A glutamate on one helix of methylated-DNA--protein-cysteine methyltransferase, a DNA repair protein, marked the site studied here: its side chain met both a tyrosine and an arginine of a 68-residue minibinder. All structures and binding effects below were computed, and none was measured.

Target sequence: MSELSKLTIKVPIGLLEITATDEAIVGVKPANHGENVEANDLAQKCKTELEEYFAGKRKNFDLPLADEGTDFQKQVWEQLQLIPYGQTRTYGEIAKMMGKPKASRAIGMANHNNPILILVPCHRVIGADGSLTGYAAGIEAKKYLLEFEKKNK

Starting binder: MRARYRYDVYFPLDGLVITFYLETNDLEEFKRFVRRVARRYGVPLDSIRARRSRPGVRRTIRPLDLDQ

A model of the two together, with the target as the first chain:
């Protein structure tokens, strides 16, 4: 593991900590405290793209991501990135798209364990009844992101 | 194998995602391939997503710019 850079940004859903190697974004996660540690160029690029996203100016990201996780987790996180901005899918729909129609519960677990919030858009997956449970940054953040994307679609 | 990158291409079709990949150094050949497949299956070009990867690093999946 290369040296990790950390950069905290303030966005409408709270504080987010970006972690990156010199080659890839490793994490985007909720943070309780905001201090900026000297960040590499990639963490700064991620910050810029997230700021553009929250400004309504960016719908797609152009960043290298760490390819870490179980094969199943990586397949789920890949499917999340295929959900268009401003749209949602149910866990069952993701299961069908993966060709694994009986895996909805396992997909929910992988969605919850997403290490790179927003760039891997786990907020776009909802329950069959429209429920917003299962988001790592909490229901209020998920609701905000969905409403924000719908407004800026 | 002499290509430096792997390209994964994602075609949404009838509630599924059909995936192809190509390892190539020639981006324009890759784009021509994608257009041909999209036409064959009737997939709108603006619905197609792609990513480039190398060992240990994958880029974000994003719309493929297929300027014609």
């Amino acid at each position: 593991m290369s040296e990790l850079s950390k950069l905290t940004i303030k966005v409408p859903i709270g504080l987010l900590e970006i972690t990156a190697t010199d080659e890839a974004i490793v994490g985007v996660k909720p943070a309780n405290h905001g201090e900026n540690v000297e960040a590499n160029d990639l963490a700064q690029k991620c910050k810029t793209e997230l700021e553009e996203y929250f400004a309504g100016k960016r719908k797609n990201f152009d960043l290298p991501l760490a390819d870490e996780g179980t094969d199943f987790q990586k397949q789920v996180w890949e499917q999340l990135q295929l959900i268009p901005y401003g749209q949602t899918r149910t866990y069952g729909e993701i299961a069908k798209m993966m060709g694994k129609p009986k895996a909805s519960r396992a997909i929910g677990m992988a969605n919850h364990n997403n290490p790179i919030l927003i760039l891997v858009p786990c907020h776009r997956v909802i329950g069959a009844d429209g429920s917003l449970t299962g988001y790592a940054a909490g229901i209020e953040a998920k609701k905000y992101l969905l409403e924000f994307e719908k407004k800026n679609k | 194998m002499r290509a430096r990158y792997r390209y994964d291409v994602y075609f949404p079709l009838d509630g599924l995602v059909i995936t192809f990949y190509l390892e190539t150094n020639d981006l324009e050949e890759f784009k021509r391939f994608v257009r041909r497949v999209a036409r064959r299956y009737g997939v709108p070009l603006d619905s197609i997503r792609a990513r480039r990867s190398r060992p240990g690093v994958r880029r974000t999946i994003r719309p493929l710019d297929l300027d014609q």

Besides contacting that glutamate, E78, the binder ran its fourth strand and flanking loops along target residues N60 to D67. Each trial mutated the working design, the best binder so far, and mutations were discarded unless they improved on it.

## Trial 1

The binder received R54->E and I61->P. R54 had grazed target E23, while loop residue I61 had packed against target Q81 and L82. Predicted affinity worsened greatly, and no reliable pose emerged. Proline may have disturbed the backbone hydrogen bond to Q81, though either mutation could have been responsible.

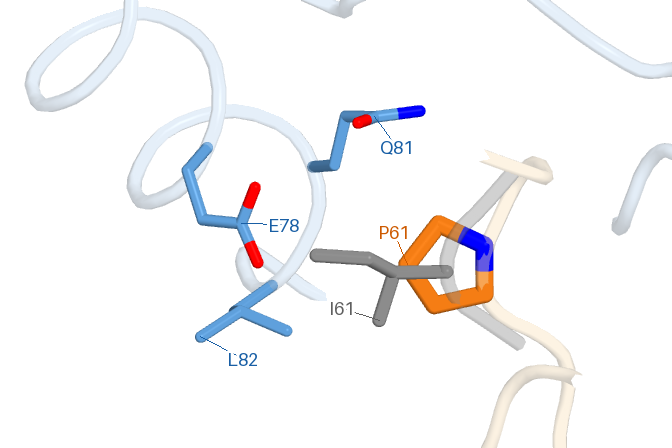
I61->P near target E78, Q81 and L82, with the old side chain gray, the new one orange and target residues blue. In every panel, a dashed line is a polar contact in that particular model; a bond that most other predictions lack is treated as absent in the text.

## Trial 2

G56->K and R62->E altered loop residues hydrogen-bonded to the target backbone at D67 and F61, respectively. With both in place, modelled engagement was far worse and the pose uncertain. Lost glycine flexibility or repulsion from target D62 could have contributed.

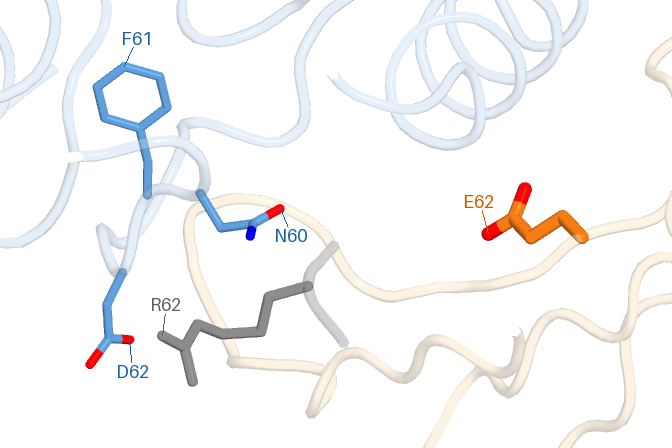
R62->E near target N60, F61 and D62, with the variant overlaid on the earlier pose.

## Trial 3

R62->H alone replaced the arginine that bonded to target F61 and lay against D62. The predicted effect on binding was a large reduction. No dependable pose remained, perhaps because histidine lacked arginine's reach and steady positive charge.

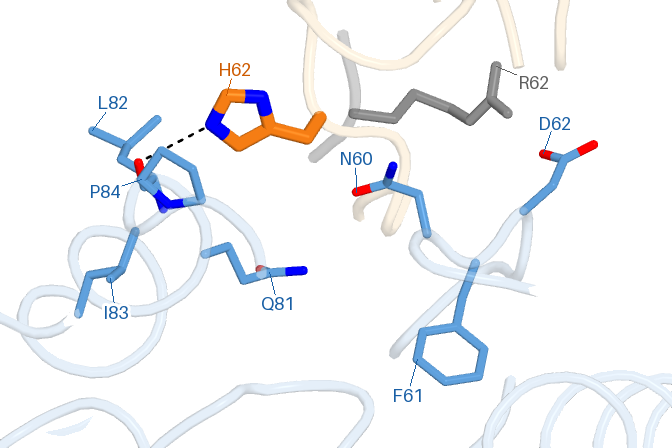
R62->H near target N60, F61, D62 and Q81 to P84.

## Trial 4

I61->L shifted a branch in the side chain touching target Q81 and L82. The computed call was that binding fell sharply, with no clear pose. Since both isomers are hydrophobic, shape or backbone preference probably mattered here.

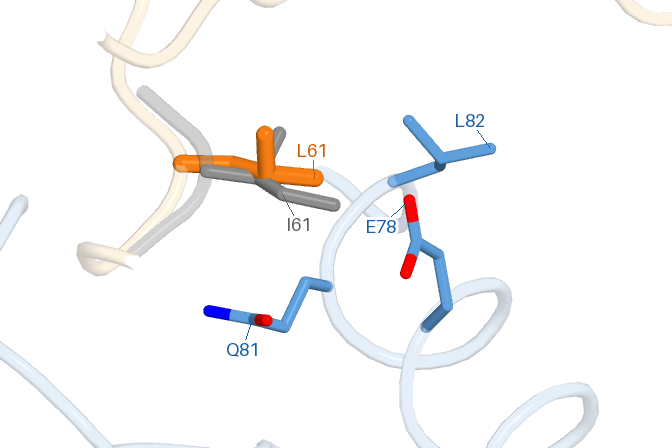
I61->L near target E78, Q81 and L82.

## Trial 5

R54->Y, at the edge of target E23, accompanied T60->Q. The loop threonine had nestled against target F61, L63 and L65, hydrogen-bonding to the backbone of the first two. Expected affinity dropped steeply, and the binder could not be placed reliably. Glutamine may have been too long, but its effect was not isolated.

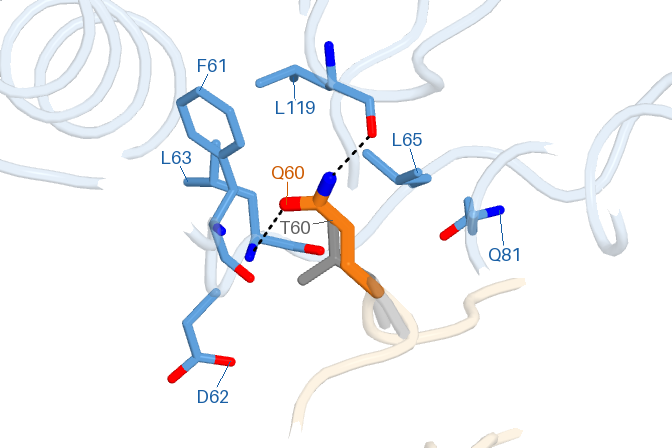
T60->Q near target F61, L63, L65, Q81 and L119.

## Trial 6

Y10->H changed a first-strand residue touching target E78 and L82, and R59->E changed a fourth-strand residue salt-bridged to target D62. With these in place, the target was predicted to be engaged less well. The pose was unresolved, leaving the smaller ring and the reversed charge as possible causes.

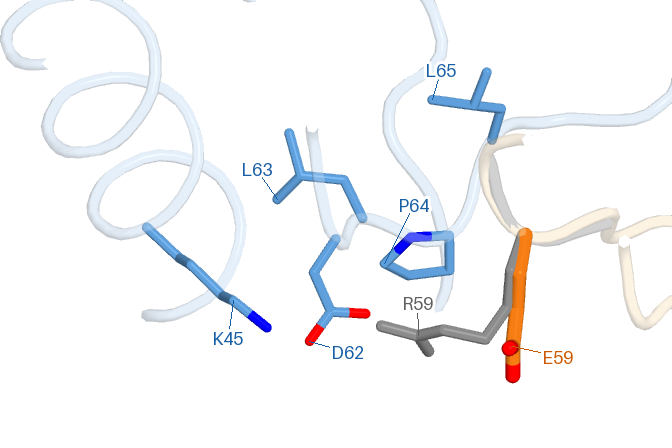
R59->E near target K45 and D62 to L65.

## Trial 7

V17->T added a hydroxyl on the second strand, where valine had only brushed target L82 and M97. The modelled effect on binding was an improvement, and the mutation entered the working design. T17 packed against and hydrogen-bonded to target Q79, while its backbone paired with that of target M97. Threonine apparently suited this spot by offering a polar partner within a valine-like shape.

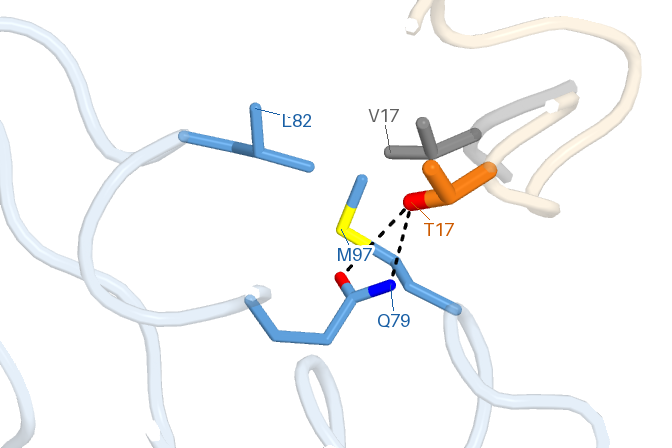
V17->T near target Q79, L82 and M97.

## Trial 8

Y10->F removed the hydroxyl bonded to target E78, and R62->E replaced the arginine resting on target F61 and D62. By prediction, binding went down. F10 still packed against target E78 and L82, but E62 lost the arginine's contacts and sat near the like charge of D62, a plausible source of the penalty.

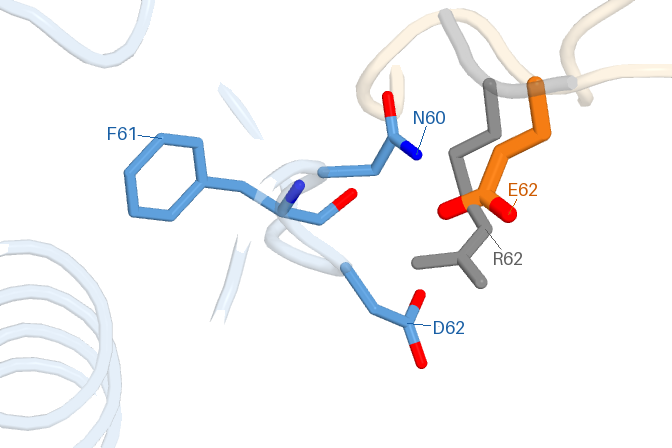
R62->E near target N60, F61 and D62.

## Trial 9

Y10->F, at the contact with target E78 and L82, was now paired with R59->D. R59 had formed a salt bridge with target D62 but also lay near the positive target K45. Predicted affinity improved, and both mutations were kept.

F10 retained the ring's packing, whereas D59 merely skimmed target L63 to L65. Relief of repulsion from K45 may have outweighed the lost salt bridge, although neither mutation was tested alone.

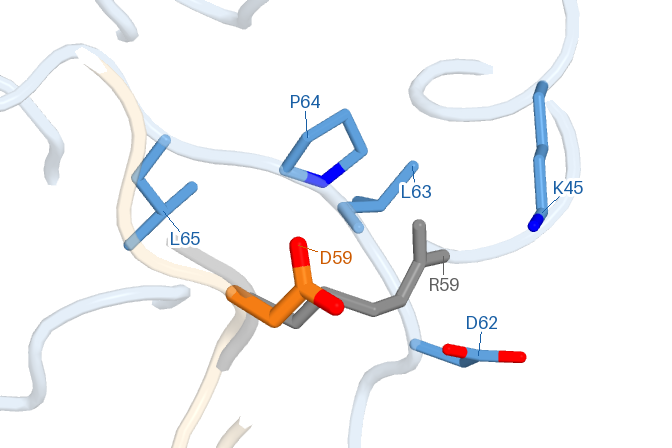
R59->D near target K45 and D62 to L65.

## Trial 10

F10->D exchanged the ring on target E78 and L82 for a small acid. With it in place, computed engagement was far poorer. The binder adopted another pose, in which D10 made no lasting contact. A carboxylate was probably ill suited to a glutamate and a leucine as neighbors.

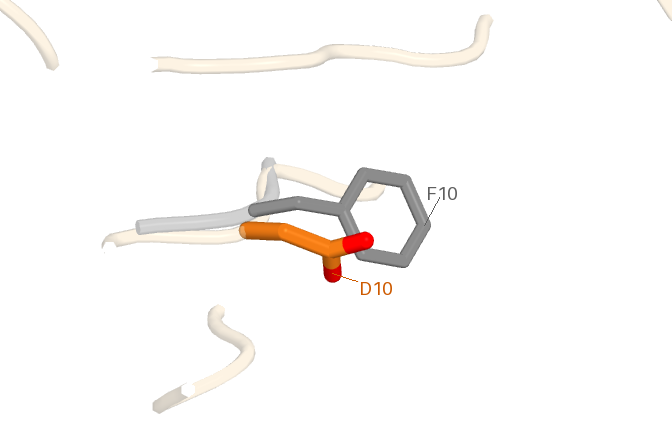
F10->D with the old binder overlaid on the new pose and no target residue close enough to draw.

## Trial 11

F10->I and R62->V put branched hydrophobic residues in place of the ring on target E78 and L82 and the arginine then salt-bridged to target D62. The expected effect was reduced binding. The pose changed and neither new residue held a contact, suggesting that hydrophobicity alone was insufficient at one or both positions.

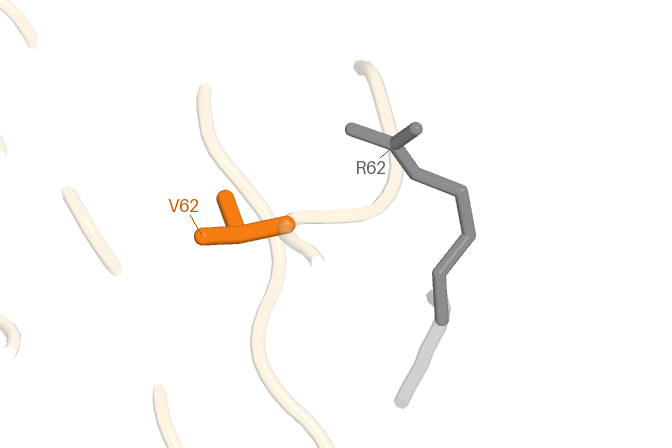
R62->V with the old binder overlaid on the new pose and no target residue within drawing range.

## Trial 12

R49->W changed a third-strand residue lying against target L82, and Q68->E changed the terminal residue, which had no stable contact. The computed verdict was that binding rose, and both joined the working design.

W49 covered target L82 and P84, while E68 stayed free. Elsewhere, binder R54 gained a salt bridge to target E23, and binder T17 and R51 stopped packing against target L82 and E78, respectively. A broad indole on two nonpolar residues offered a plausible explanation, but the two mutations were not separated.

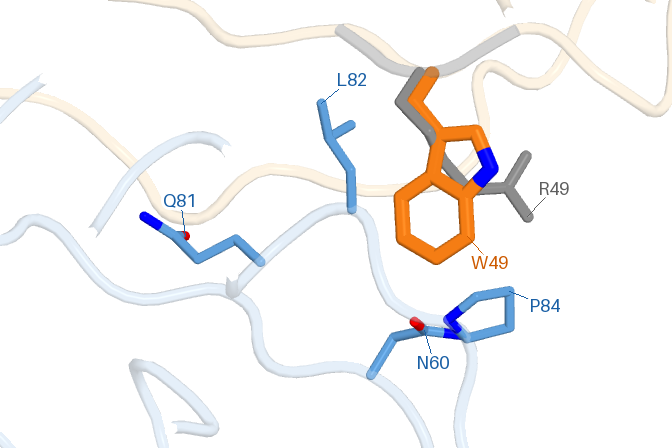
R49->W near target N60, Q81, L82 and P84.

## Trial 13

F10->L replaced the ring on target E78 and L82, and D59->E lengthened the acid skimming target L63 to L65. Modelled affinity worsened severely, leaving no trustworthy pose. Both the lost aromatic surface and the longer acid, which might have approached target D62, were suspects.

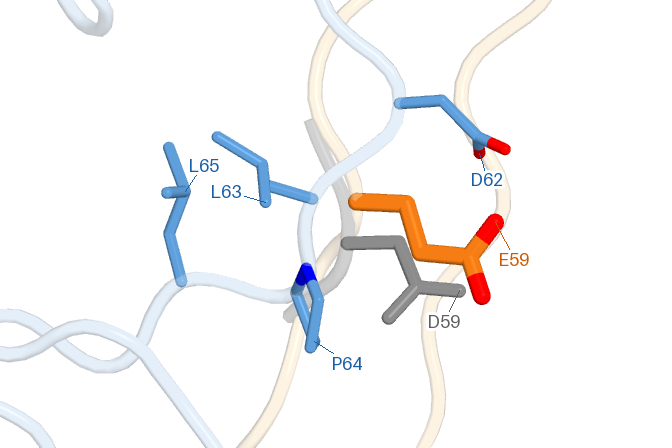
D59->E near target D62 to L65.

## Trial 14

T17->V and T60->I replaced threonines hydrogen-bonded, respectively, to target Q79 and M97 and to target F61 and L63. With both in place, predicted engagement was much weaker. V17 packed only against target L82. I60 preserved the packing and backbone pairing but lacked the side-chain hydrogen bonds. Lost polar contacts at either or both positions probably explained the decline.

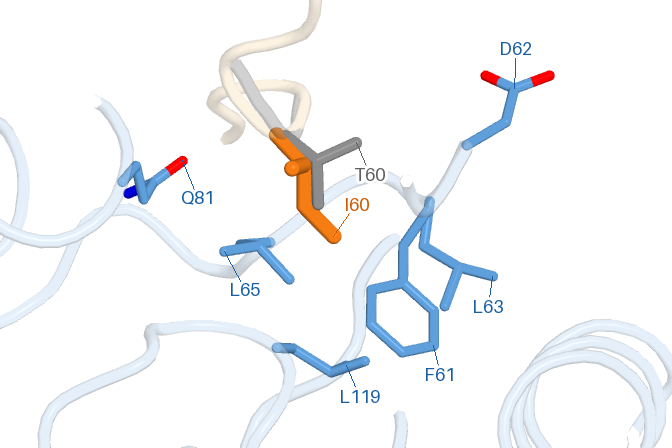
T60->I near target F61, L63, L65, Q81 and L119.

## Trial 15

T60->N and R62->K altered the loop residues that together contacted target F61 to L63 and L65. The computed effect on binding was about neutral, so the working design stood. Binder N60 hydrogen-bonded to target Q81 and the backbone of L63 and L119, while K62 formed a salt bridge with target D62. These new interactions may have offset the lost bonds to F61.

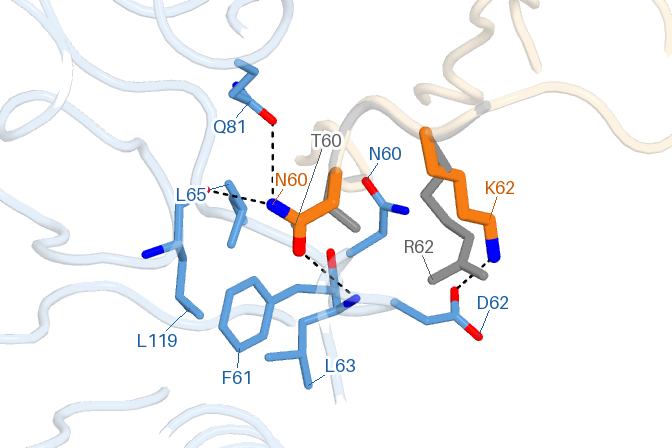
T60->N and R62->K near target N60 to L63, L65, Q81 and L119.

## Trial 16

R54->E reversed the charge paired with target E23, and D59->N neutralized the acid brushing target L63 to L65. The prediction put binding far down, without a credible pose. Repulsion from E23 was a reasonable inference, though R54->E was never tried alone.

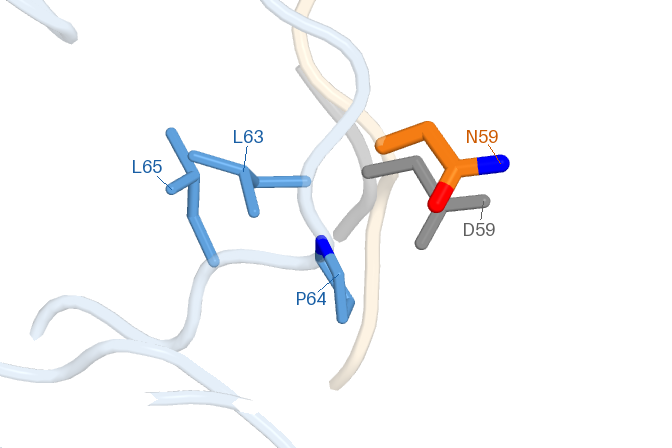
D59->N near target L63, P64 and L65.

## Trial 17

V57->I enlarged a fourth-strand residue resting on target A24 and P64. Predicted affinity was roughly maintained, and valine stayed. I57 touched target E23 and P64, while binder R54 lost its salt bridge to E23, so gain and loss may have balanced.

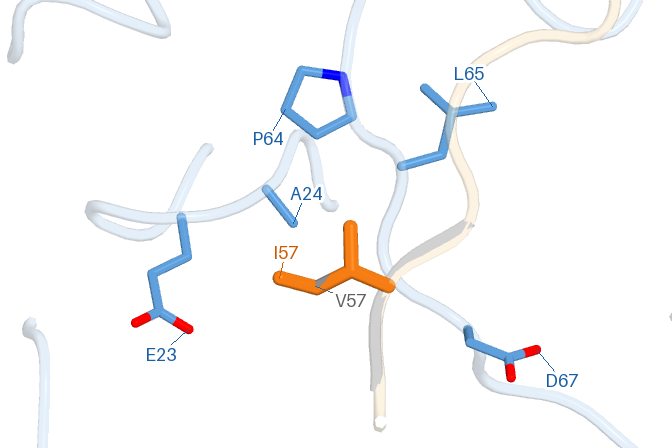
V57->I near target E23, A24, P64, L65 and D67.

## Trial 18

F10->Y returned a hydroxyl to the ring on target E78 and L82, and L16->R changed a second-strand residue grazing target K96, M97 and G99. With this pair in place, modelled engagement was worse. Y10 regained its hydrogen bond to E78, and R16 lay against G99. These contacts did not explain the decline.

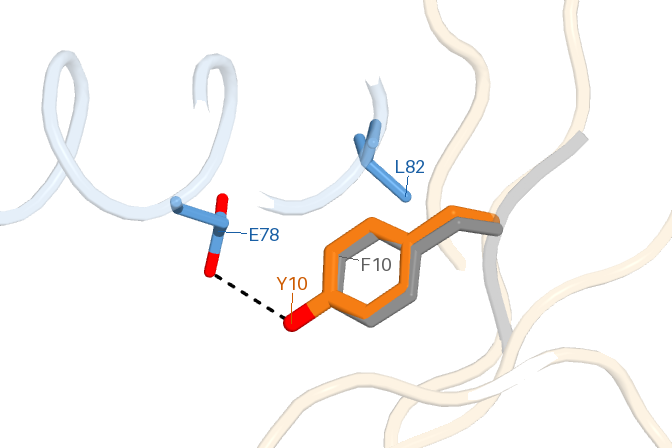
F10->Y near target E78 and L82.

## Trial 19

I61->M changed the residue against target E78, Q81 and L82, and R62->E changed its neighbor on target F61 and D62. The predicted effect was a large loss of binding, with no settled pose. Methionine's different shape, repulsion from D62, or both may have been responsible.

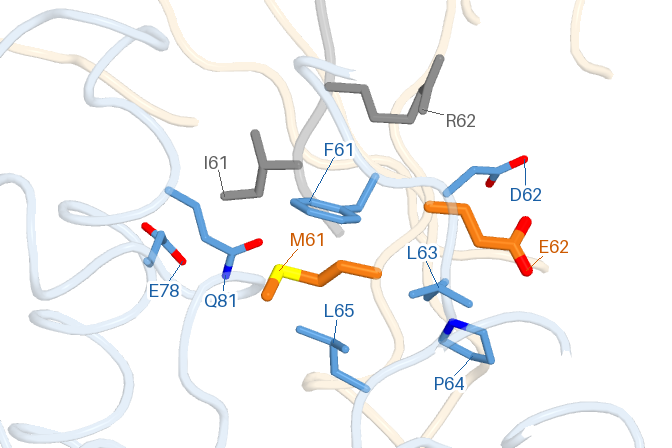
I61->M and R62->E near target F61 to L65, E78 and Q81, with the variant overlaid on the earlier pose.

## The final design

The best design came from trial 12 and carried Y10->F, V17->T, R49->W, R59->D and Q68->E. It was predicted to bind far better than the starting binder, with a confidently modelled interface.

Final binder: MRARYRYDVFFPLDGLTITFYLETNDLEEFKRFVRRVARRYGVPLDSIWARRSRPGVRDTIRPLDLDE

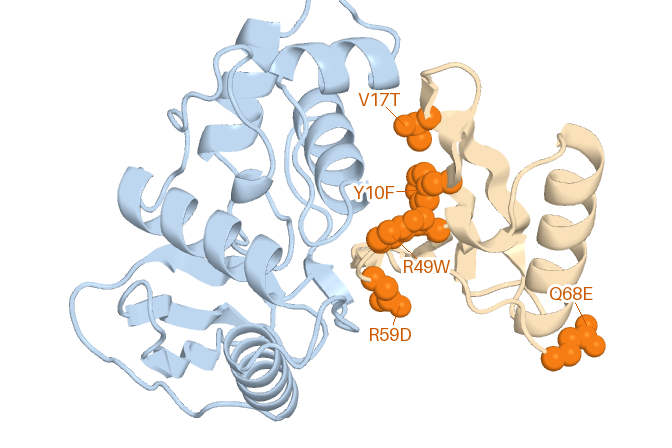
The final complex, with the target pale blue, the binder pale orange and side chains that differ from the start as orange spheres.

The predictions favored a binder that followed the target's backbone on one side and covered its helix on the other. Binder G56, R58 and T60 paired with the backbone of target D67, L65 and L63. Around target L82, the preferred set was aromatic F10 and W49 with branched I61. A small polar T17 reached target Q79 and M97, and binder R51, R54 and R58 complemented target E78, E23 and D67.

In the binder's loop, the models favored a compact hydrogen-bonding residue at position 60 (threonine or asparagine), isoleucine at 61 and a long positive residue at 62. Aspartate suited position 59, and either valine or isoleucine served at 57. The clearest things to avoid were aspartate at 10, leucine at 61 and histidine at 62. Paired mutations also argued, less directly, against aliphatic residues at 10, glutamate at 54, 59 or 62, and removing the hydroxyls at 17 and 60.